Client: The target is L-rhamnose mutarotase: MQRVAFQLCIKEGCEQAYDEAHRRVWPELISELRAAGVVEYSIFRRNQDLFLYMEVLSFDSFLQYLDESEVDRRWQQEMADLFVQVPSLRSGERFAMMNEVFHMSGQKTSTTDQERTNERMSSNGS
My starting binder is a nanobody: EVQLVESGGGLVQPGRSLTLSCAASGFTSDDYEIGWYRQAPGKQRELVAAINDGDTYYADSVKGRFTISRDNAKNSIYLQMNSLRPEDTALYYCAAGLNGSPFLKYWGQGTQVTVSS

Co-folded model of the target and the binder:
């Protein structure tokens, strides 16, 4: 299990179009995301800035799956005109990845469960 | 419509050079990054070099030995590979992505580079 976060950016004036498209994401795309190993996926928007967070079995396997998905390609082609290059993207990066600097599990439990947090916080995640 | 066709791979001795070529066609947008990835057997695909609007990137393992260049008139990109090593053996892919759309990526079929004494 990996926790992954990255940034995207949309064009000025595309806010409503972006939000509307995500009010009813294609059921077949949702199925593809689950098949690719996605467990949780949230997209947050403030103005043109997008912050994407996912919990996924393996991000590399997820990307390989989606690179071969015709459903995802159709979805991404419909969305492509809404985007601009995110300002934080570095040379050679495919995704403007964010570092995880803190994680706390959502349950109040024994000290033993806190010691297991290490297994849920991937120190080698990317 | 979008097509990337690689060429220039082959079998070569360590210390020698090769030039890979990628012919690109079918793009309807100017706003894209294009580059070279490689995948050795049993390993994950890795970015080797990329070029975006004149800016270049090289993986640390190839910096100083490989040079990426782009010929807009021919819609082609090139990877000059000097001082080749056995660990450079891989299937090399040309890949292009629209800036801002990291999930929308196009891949060639790959060209094999084998460095063996």
């Amino acid at each position: 299990m990996q926790r992954v976060a990255f940034q995207l950016c949309i064009k000025e004036g595309c806010e409503q179009a972006y939000d509307e498209a995500h009010r009813r994401v294609w059921p077949e795309l949702i199925s593809e995301l689950r098949a690719a190993g996605v467990v949780e996926y949230s997209i947050f928007r403030r103005n043109q800035d997008l912050f994407l967070y996912m919990e996924v079995l393996s991000f590399d396997s997820f990307l390989q799956y989606l690179d071969e998905s015709e459903v995802d390609r159709r979805w991404q082609q419909e969305m492509a005109d809404l985007f601009v290059q995110v300002p934080s993207l570095r040379s050679g990066e495919r995704f403007a990845m964010m570092n995880e600097v803190f994680h706390m599990s959502g349950q109040k439990t024994s000290t033993t469960d806190q010691e297991r947090t290490n297994e849920r916080m991937s120190s080698n995640g990317s | 419509e979008v097509q990337l066709v690689e060429s220039g791979g082959g079998l070569v001795q360590p210390g020698r050079s090769l030039t890979l070529s990628c012919a690109a066609s079918g793009f309807t947008s100017d706003d894209y990054e294009i580059g070279w990835y490689r995948q050795a057997p049993g390993k994950q695909r890795e970015l080797v070099a990329a070029i975006n609007d004149g800016d270049t990137y090289y993986a640390d393992s190839v910096k100083g030995r490989f040079t990426i260049s782009r010929d807009n008139a021919k819609n082609s990109i090139y990877l000059q590979m000097n001082s080749l090593r056995p660990e450079d053996t891989a299937l090399y892919y040309c890949a292009a992505g629209l800036n801002g759309s990291p999930f929308l990526k196009y891949w060639g079929q790959g060209t094999q580079v084998t460095v063996s004494s």
How does it sit?

Consultant: Mostly on its CDR3 loop. Numbering each chain sequentially, binder Phe103 lies among the target's Phe6, Phe62, Leu63, Leu66, Gln76 and Phe95, a largely hydrophobic pocket. Binder Pro102 rests against target Leu8, Arg94 and Phe95, while the loop's Asn99, Leu104 and Lys105 meet the surrounding surface. Outside CDR3, binder Tyr57 and Leu47 touch the target loop around Gly92, and binder Gln44 meets target Asp60. All structures and binding effects here are computed predictions, not laboratory measurements.

Client: With that as the template, how would Y106T change the interaction with the target?

Consultant: It is predicted to weaken it greatly. Binder Tyr106 only grazes target Gln77, yet the mutant has no reliable bound pose. So light a contact doesn't explain the loss; perhaps the ring supports the loop's shape.

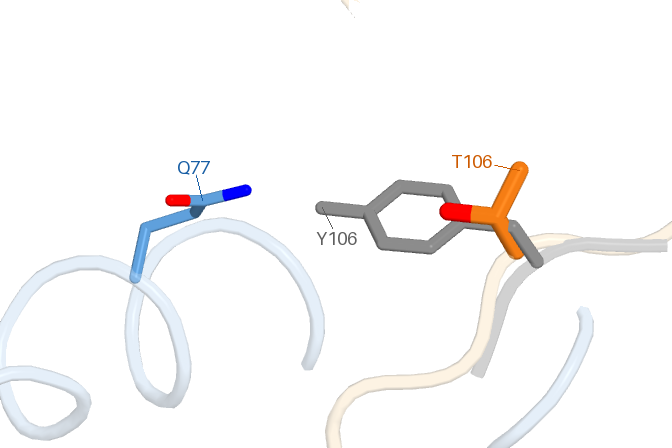
Y106T near target Gln77, with the old side chain gray, the new one orange and the target's residues blue. These views use one predicted model apiece and draw its polar contacts as dashes; only those that persist from model to model count as bonds in the text.

Client: Does the G100M and P102W double mutant bind more tightly than the template?

Consultant: No, predicted binding is far weaker. Binder Gly100 only skims the target, but Pro102 fits against target Leu8, Arg94 and Phe95, with a backbone hydrogen bond to Arg94. The mutant can't be placed with confidence. Crowding is plausible, though neither mutation can be blamed alone.

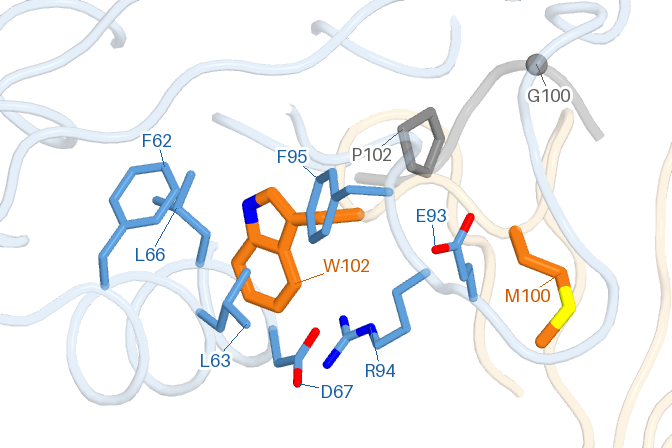
P102W and G100M, with target residues including Phe62, Leu66, Arg94 and Phe95.

Client: Would the binder bind better or worse after N99L and K105R?

Consultant: Better, by prediction, so both enter the template. Binder Leu99 gives up asparagine's hydrogen bond to target Gln85, but still lies against it and now reaches target Leu89. Binder Arg105, like the lysine, rests on target Arg94 despite their shared positive charge. The new hydrophobic contact may help, but the credit belongs to the pair.

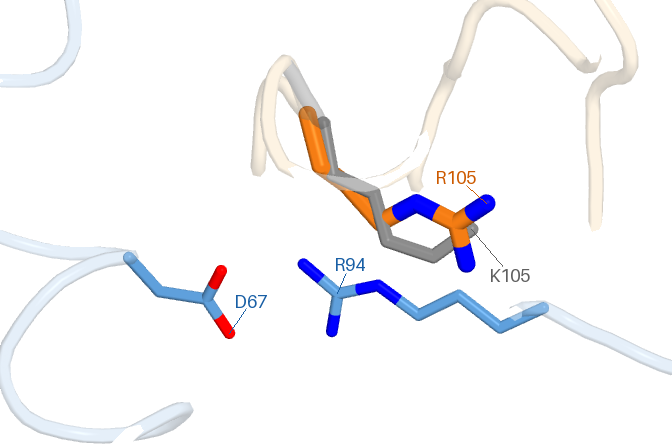
K105R beside target Asp67 and Arg94.

Client: Tell me whether G100F is favourable or unfavourable for binding.

Consultant: Unfavourable in the model. The ring settles on target Phe83, Val84 and Gln85, which glycine hardly reaches. However, binder Leu99 loses target Gln85, and binder Phe103 loses target Leu63. Accommodating the ring may shift the rest of the loop.

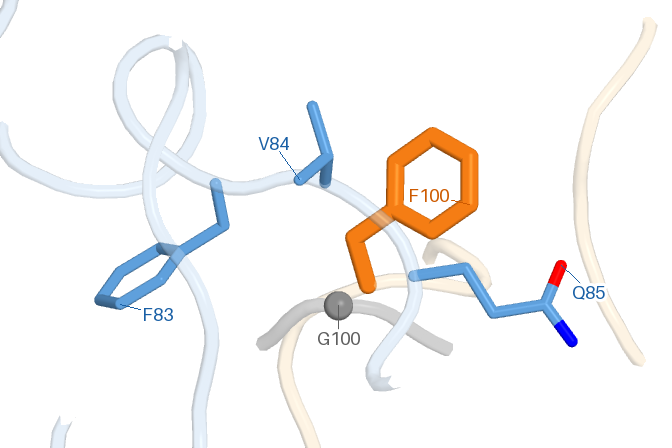
G100F beside target Phe83, Val84 and Gln85.

Client: Is the L104Q mutant a stronger binder than the template?

Consultant: No, it is expected to be weaker. Binder Leu104 lies across Gln76 and Gln77 on a target helix, whereas glutamine keeps only Gln76. Binder Tyr106 also loses the hydrogen bond it makes to target Gln77 in the template. Leucine's branched, nonpolar shape seems to fit better, even against polar residues.

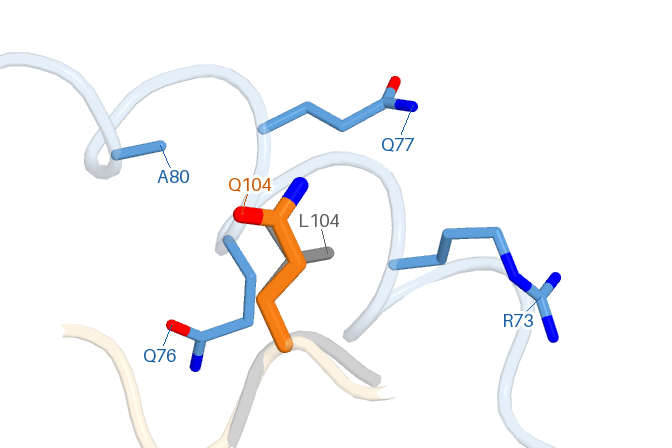
L104Q with target Arg73, Gln76, Gln77 and Ala80.

Client: How would P102Q with Y106E change the interaction?

Consultant: They would weaken it sharply, the prediction says. The binder gives up both the proline seated against target Leu8, Arg94 and Phe95 and the tyrosine bonded to target Gln77. No dependable pose emerges, and the two effects can't be separated.

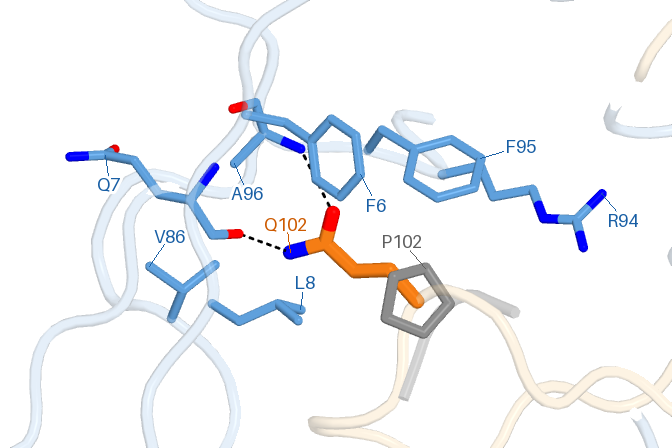
P102Q with target residues including Phe6, Leu8, Arg94 and Phe95.

Client: Does the G100R mutant bind the target more tightly than the template?

Consultant: Yes, it is predicted to, and it becomes the template. Where glycine offers almost nothing, binder Arg100 forms a salt bridge with target Asp81, hydrogen-bonds to the backbone of target Ala80, and lies along target Phe83 and Val84. Binder Ser101 also gains contact with that alanine. Arginine seems suited to this mixed patch, its stem covering nonpolar surface while its charged tip reaches the acid.

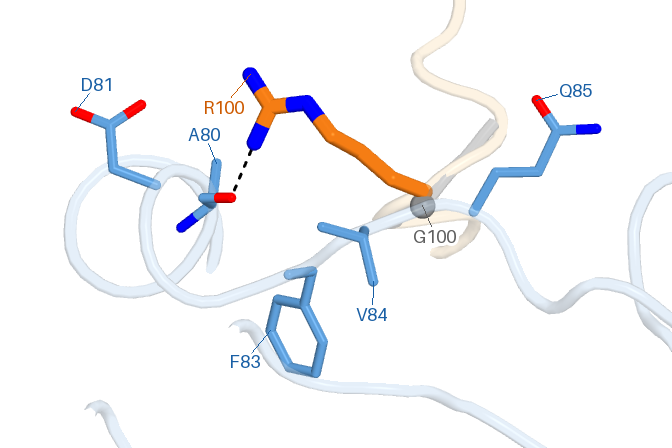
G100R with target Ala80, Asp81, Phe83, Val84 and Gln85.

Client: Would binding be better or worse after G97T?

Consultant: Better, as modelled, so Thr97 joins the template. It only brushes target Arg94, where glycine has no steady contact. Elsewhere, binder Ser101 gains target Phe83 and binder Arg105 gains a backbone hydrogen bond to target Arg73, though binder Gln44 loses a hydrogen bond to target Asp60. The benefit may be indirect, since threonine restricts a backbone that glycine leaves flexible.

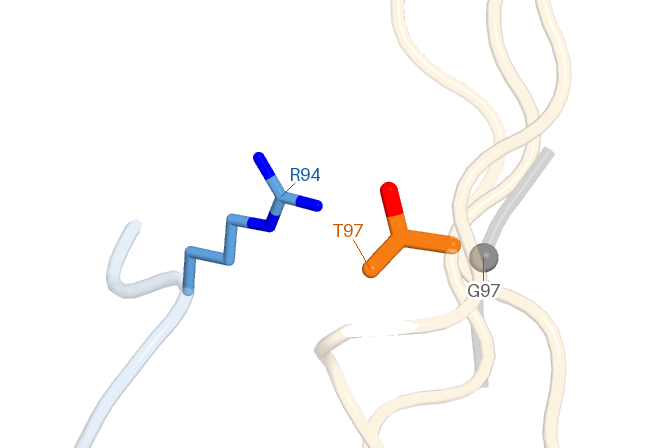
G97T near target Arg94.

Client: Is P102E favourable or unfavourable?

Consultant: Strongly unfavourable in the prediction. Glutamate keeps the contacts with target Arg94 and Phe95, including the backbone hydrogen bond, but loses target Leu8 and makes no salt bridge. Binder Arg100, Ser101 and Phe103 each lose a contact, although binder Glu33 gains a hydrogen bond to the backbone of target Gly92. Proline probably supplies both a nonpolar fit and a rigid turn that positions its neighbours.

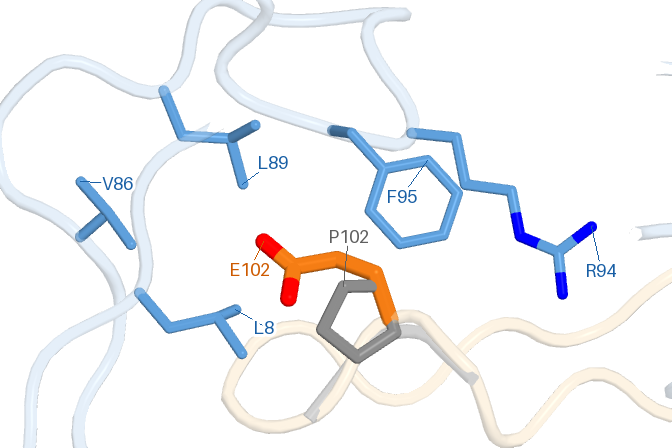
P102E with target Leu8, Val86, Leu89, Arg94 and Phe95.

Client: Is the mutant with T97L and R105Y a stronger binder than the template?

Consultant: No, it is computed to be much weaker. Binder Leu97 rests more fully on target Arg94. Binder Tyr105 removes the like-charge pairing with that arginine, while still touching it and keeping the backbone bond to target Arg73. But binder Ser101 loses target Phe83, and binder Leu104 loses target Arg73. Together, the mutations may unseat other parts of the loop.

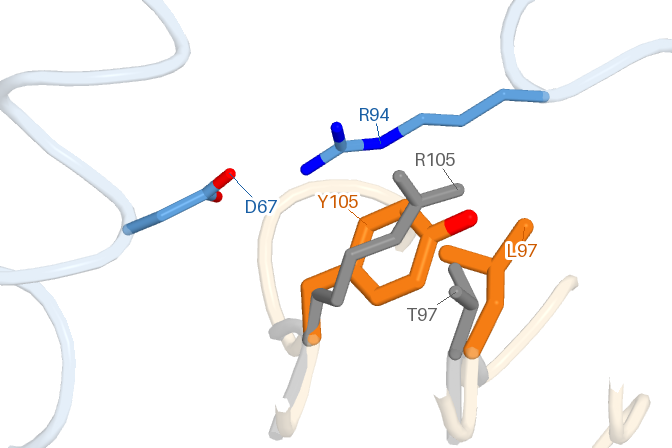
R105Y and T97L near target Asp67 and Arg94.

Client: How would Y57E change the interaction?

Consultant: It would be expected to weaken it. Binder Tyr57, in CDR2, covers target Ser91 and Gly92, while glutamate scarcely reaches Gly92. Binder Thr97 settles onto target Arg94, but binder Leu104 loses target Arg73. A flat ring probably suits this small-residue loop better than a flexible, charged chain.

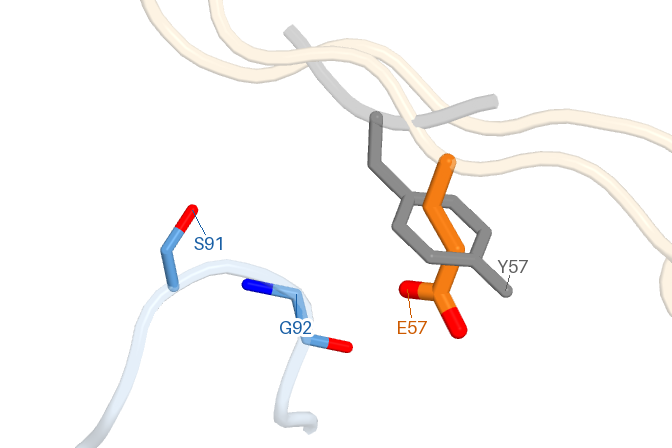
Y57E beside target Ser91 and Gly92.

Client: Does the L99Y mutant bind more tightly than the template?

Consultant: No, modelled binding is far weaker. Binder Leu99 spans target Gln85 and Leu89, and tyrosine keeps only Gln85. Binder Arg100 also loses that glutamine, while binder Leu104 and Tyr106 come away from target Arg73. The longer, rigid side chain seems to disturb the fit along the loop.

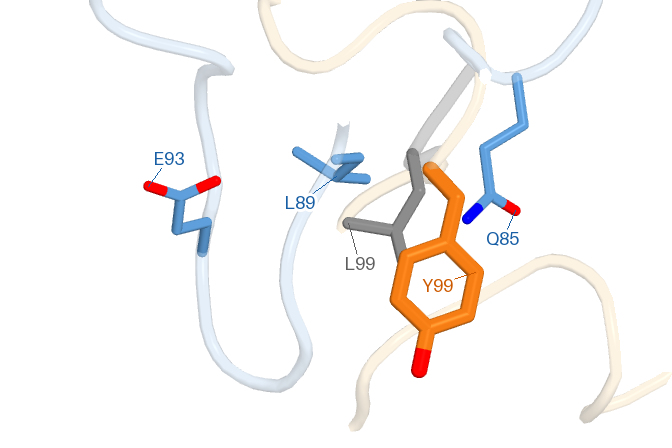
L99Y with target Gln85, Leu89 and Glu93.

Client: Would the binder do better or worse after T97D and R100F?

Consultant: Much worse, according to the prediction. Binder Phe100 stays on target Phe83 and Val84, but lacks arginine's links to target Ala80, Asp81 and Gln85. Binder Asp97 only grazes target Arg94, despite their opposite charges. Binder Leu99 and Ser101 also lose target Leu89 and Phe83, respectively. The missing salt bridge is a likely contributor, but this mutant doesn't isolate it.

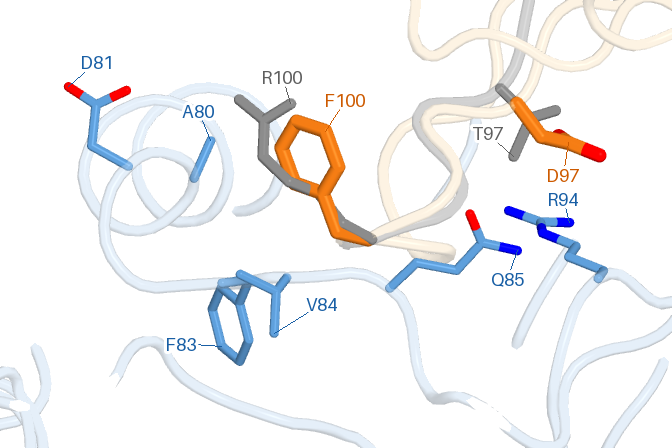
R100F and T97D, with target residues including Asp81, Phe83, Val84 and Arg94.

Client: Would you call L99W favourable or unfavourable?

Consultant: Unfavourable, as computed. Tryptophan keeps leucine's contacts with target Gln85 and Leu89, while binder Arg100 slips off target Gln85. That small change explains little, though both aromatic replacements here suggest that the more compact leucine fits better.

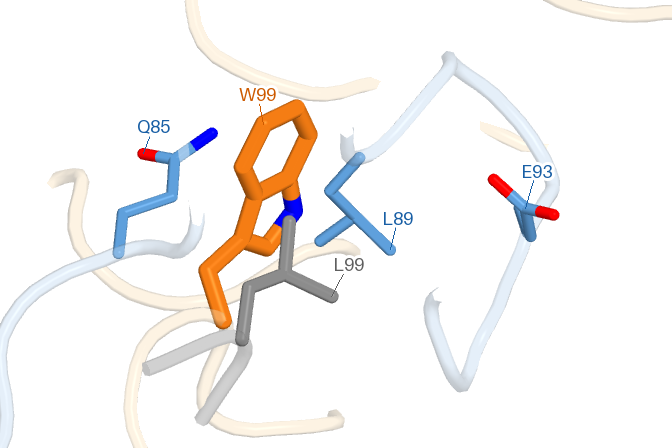
L99W with target Gln85, Leu89 and Glu93.

Client: Is the S101P mutant a stronger binder than the template?

Consultant: No, it is predicted to be far weaker. Binder Ser101 sits against target Ala80 and Phe83, and with proline there is no trustworthy bound arrangement. Proline removes a backbone hydrogen-bond donor and, directly before binder Pro102, may force an unsuitable turn.

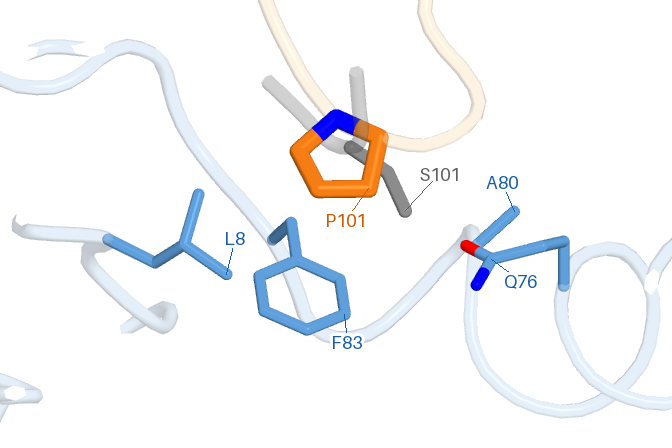
S101P with target Leu8, Gln76, Ala80 and Phe83.

Client: How would R100L change the interaction?

Consultant: It would weaken it greatly, in the model. Leucine still lies on target Phe83, Val84 and Gln85, but can form neither the salt bridge to target Asp81 nor the hydrogen bond to target Ala80. Binder Leu99 and Phe103 lose target Leu89 and Leu63, respectively, though binder Glu33 bonds to target Gly92. This suggests that arginine's advantage comes mainly from its charged tip.

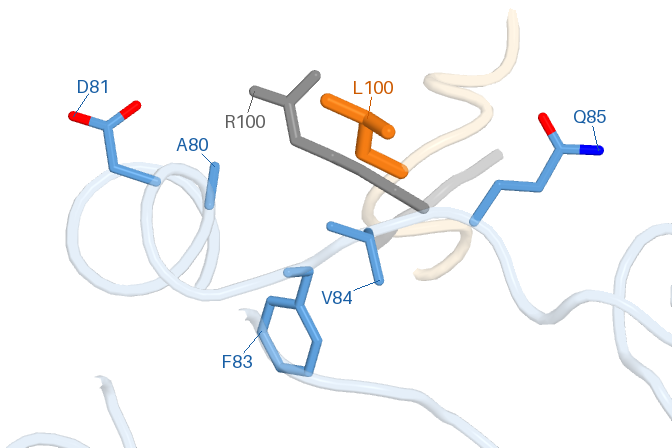
R100L with target Ala80, Asp81, Phe83, Val84 and Gln85.

Client: Does the S101Y mutant bind more tightly than the template?

Consultant: No, predicted binding is weaker. Tyrosine keeps serine's partners and adds target Leu8, Met79 and Gln76, hydrogen-bonding to the last. Meanwhile binder Phe103 loses target Leu63 and Leu66, and binder Leu99 loses target Gln85. The large ring may gain its contacts by levering Phe103 partly out of the pocket.

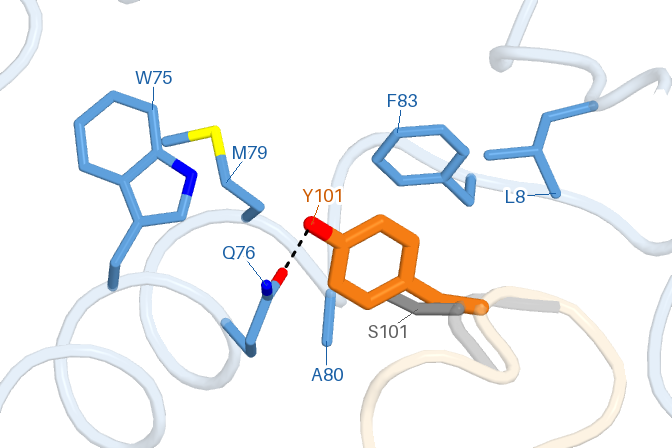
S101Y with target residues including Leu8, Gln76, Met79 and Phe83.

Client: Would binding be better or worse after S101N?

Consultant: Better, by prediction, so this becomes the template. Binder Asn101 gives up target Ala80, keeps target Phe83, and hydrogen-bonds to both the backbone and side chain of target Gln76. Binder Glu33 gains a bond to the backbone of target Gly92, while binder Arg100 and Phe103 lose target Gln85 and Leu63, respectively. A small amide seems to supply polar bonds without tyrosine's bulk.

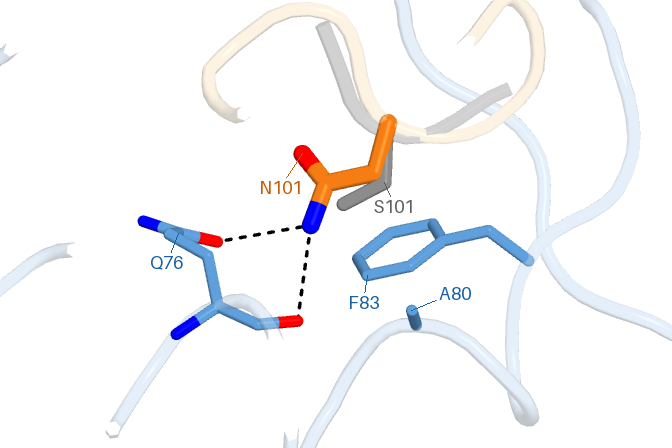
S101N with target Gln76, Ala80 and Phe83.

Client: Which design is best overall?

Consultant: The one carrying G97T, N99L, G100R, S101N and K105R. It is predicted to bind far better than the start, and its interface is modelled with confidence.
Its sequence is: EVQLVESGGGLVQPGRSLTLSCAASGFTSDDYEIGWYRQAPGKQRELVAAINDGDTYYADSVKGRFTISRDNAKNSIYLQMNSLRPEDTALYYCAATLLRNPFLRYWGQGTQVTVSS

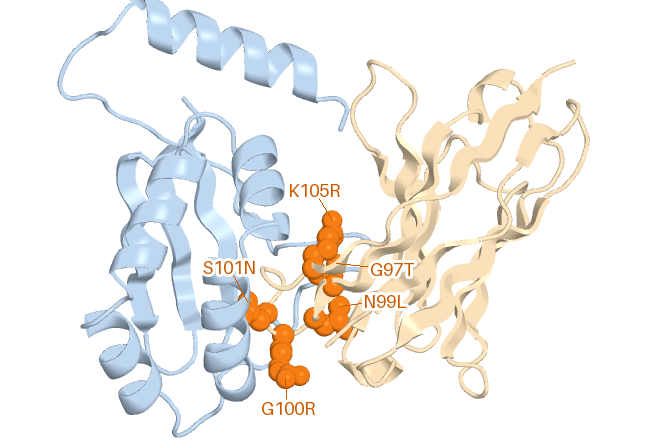
The whole final complex, with the target pale blue, the binder pale orange and the side chains that differ from the start as orange spheres.

Client: So what does this target want from a binder?

Consultant: The predictions favour a CDR3 with a nonpolar centre and well-placed polar bonds around it. Binder Pro102 fits against target Leu8, Arg94 and Phe95, and binder Leu104 lies on the helix bearing target Gln76. Between them, Phe103 fills the hydrophobic pocket, though no mutant tests it directly.

Around that centre, they favour arginine at binder position 100 to reach target Asp81, a small hydrogen-bonding side chain at 101 for target Gln76, leucine over aromatics at 99, and threonine over glycine at 97. They also favour keeping binder Tyr57 on target Ser91 and Gly92, and binder Tyr106 by target Arg73 and Gln77. Binder Arg105 is supported only as part of a pair.

They disfavour acids at binder positions 57 and 102, glutamine at 104, purely hydrophobic side chains at 100, and proline or a bulky ring at 101. Added bulk deserves particular caution, because a residue can gain contacts while its neighbours lose theirs, and predicted binding falls.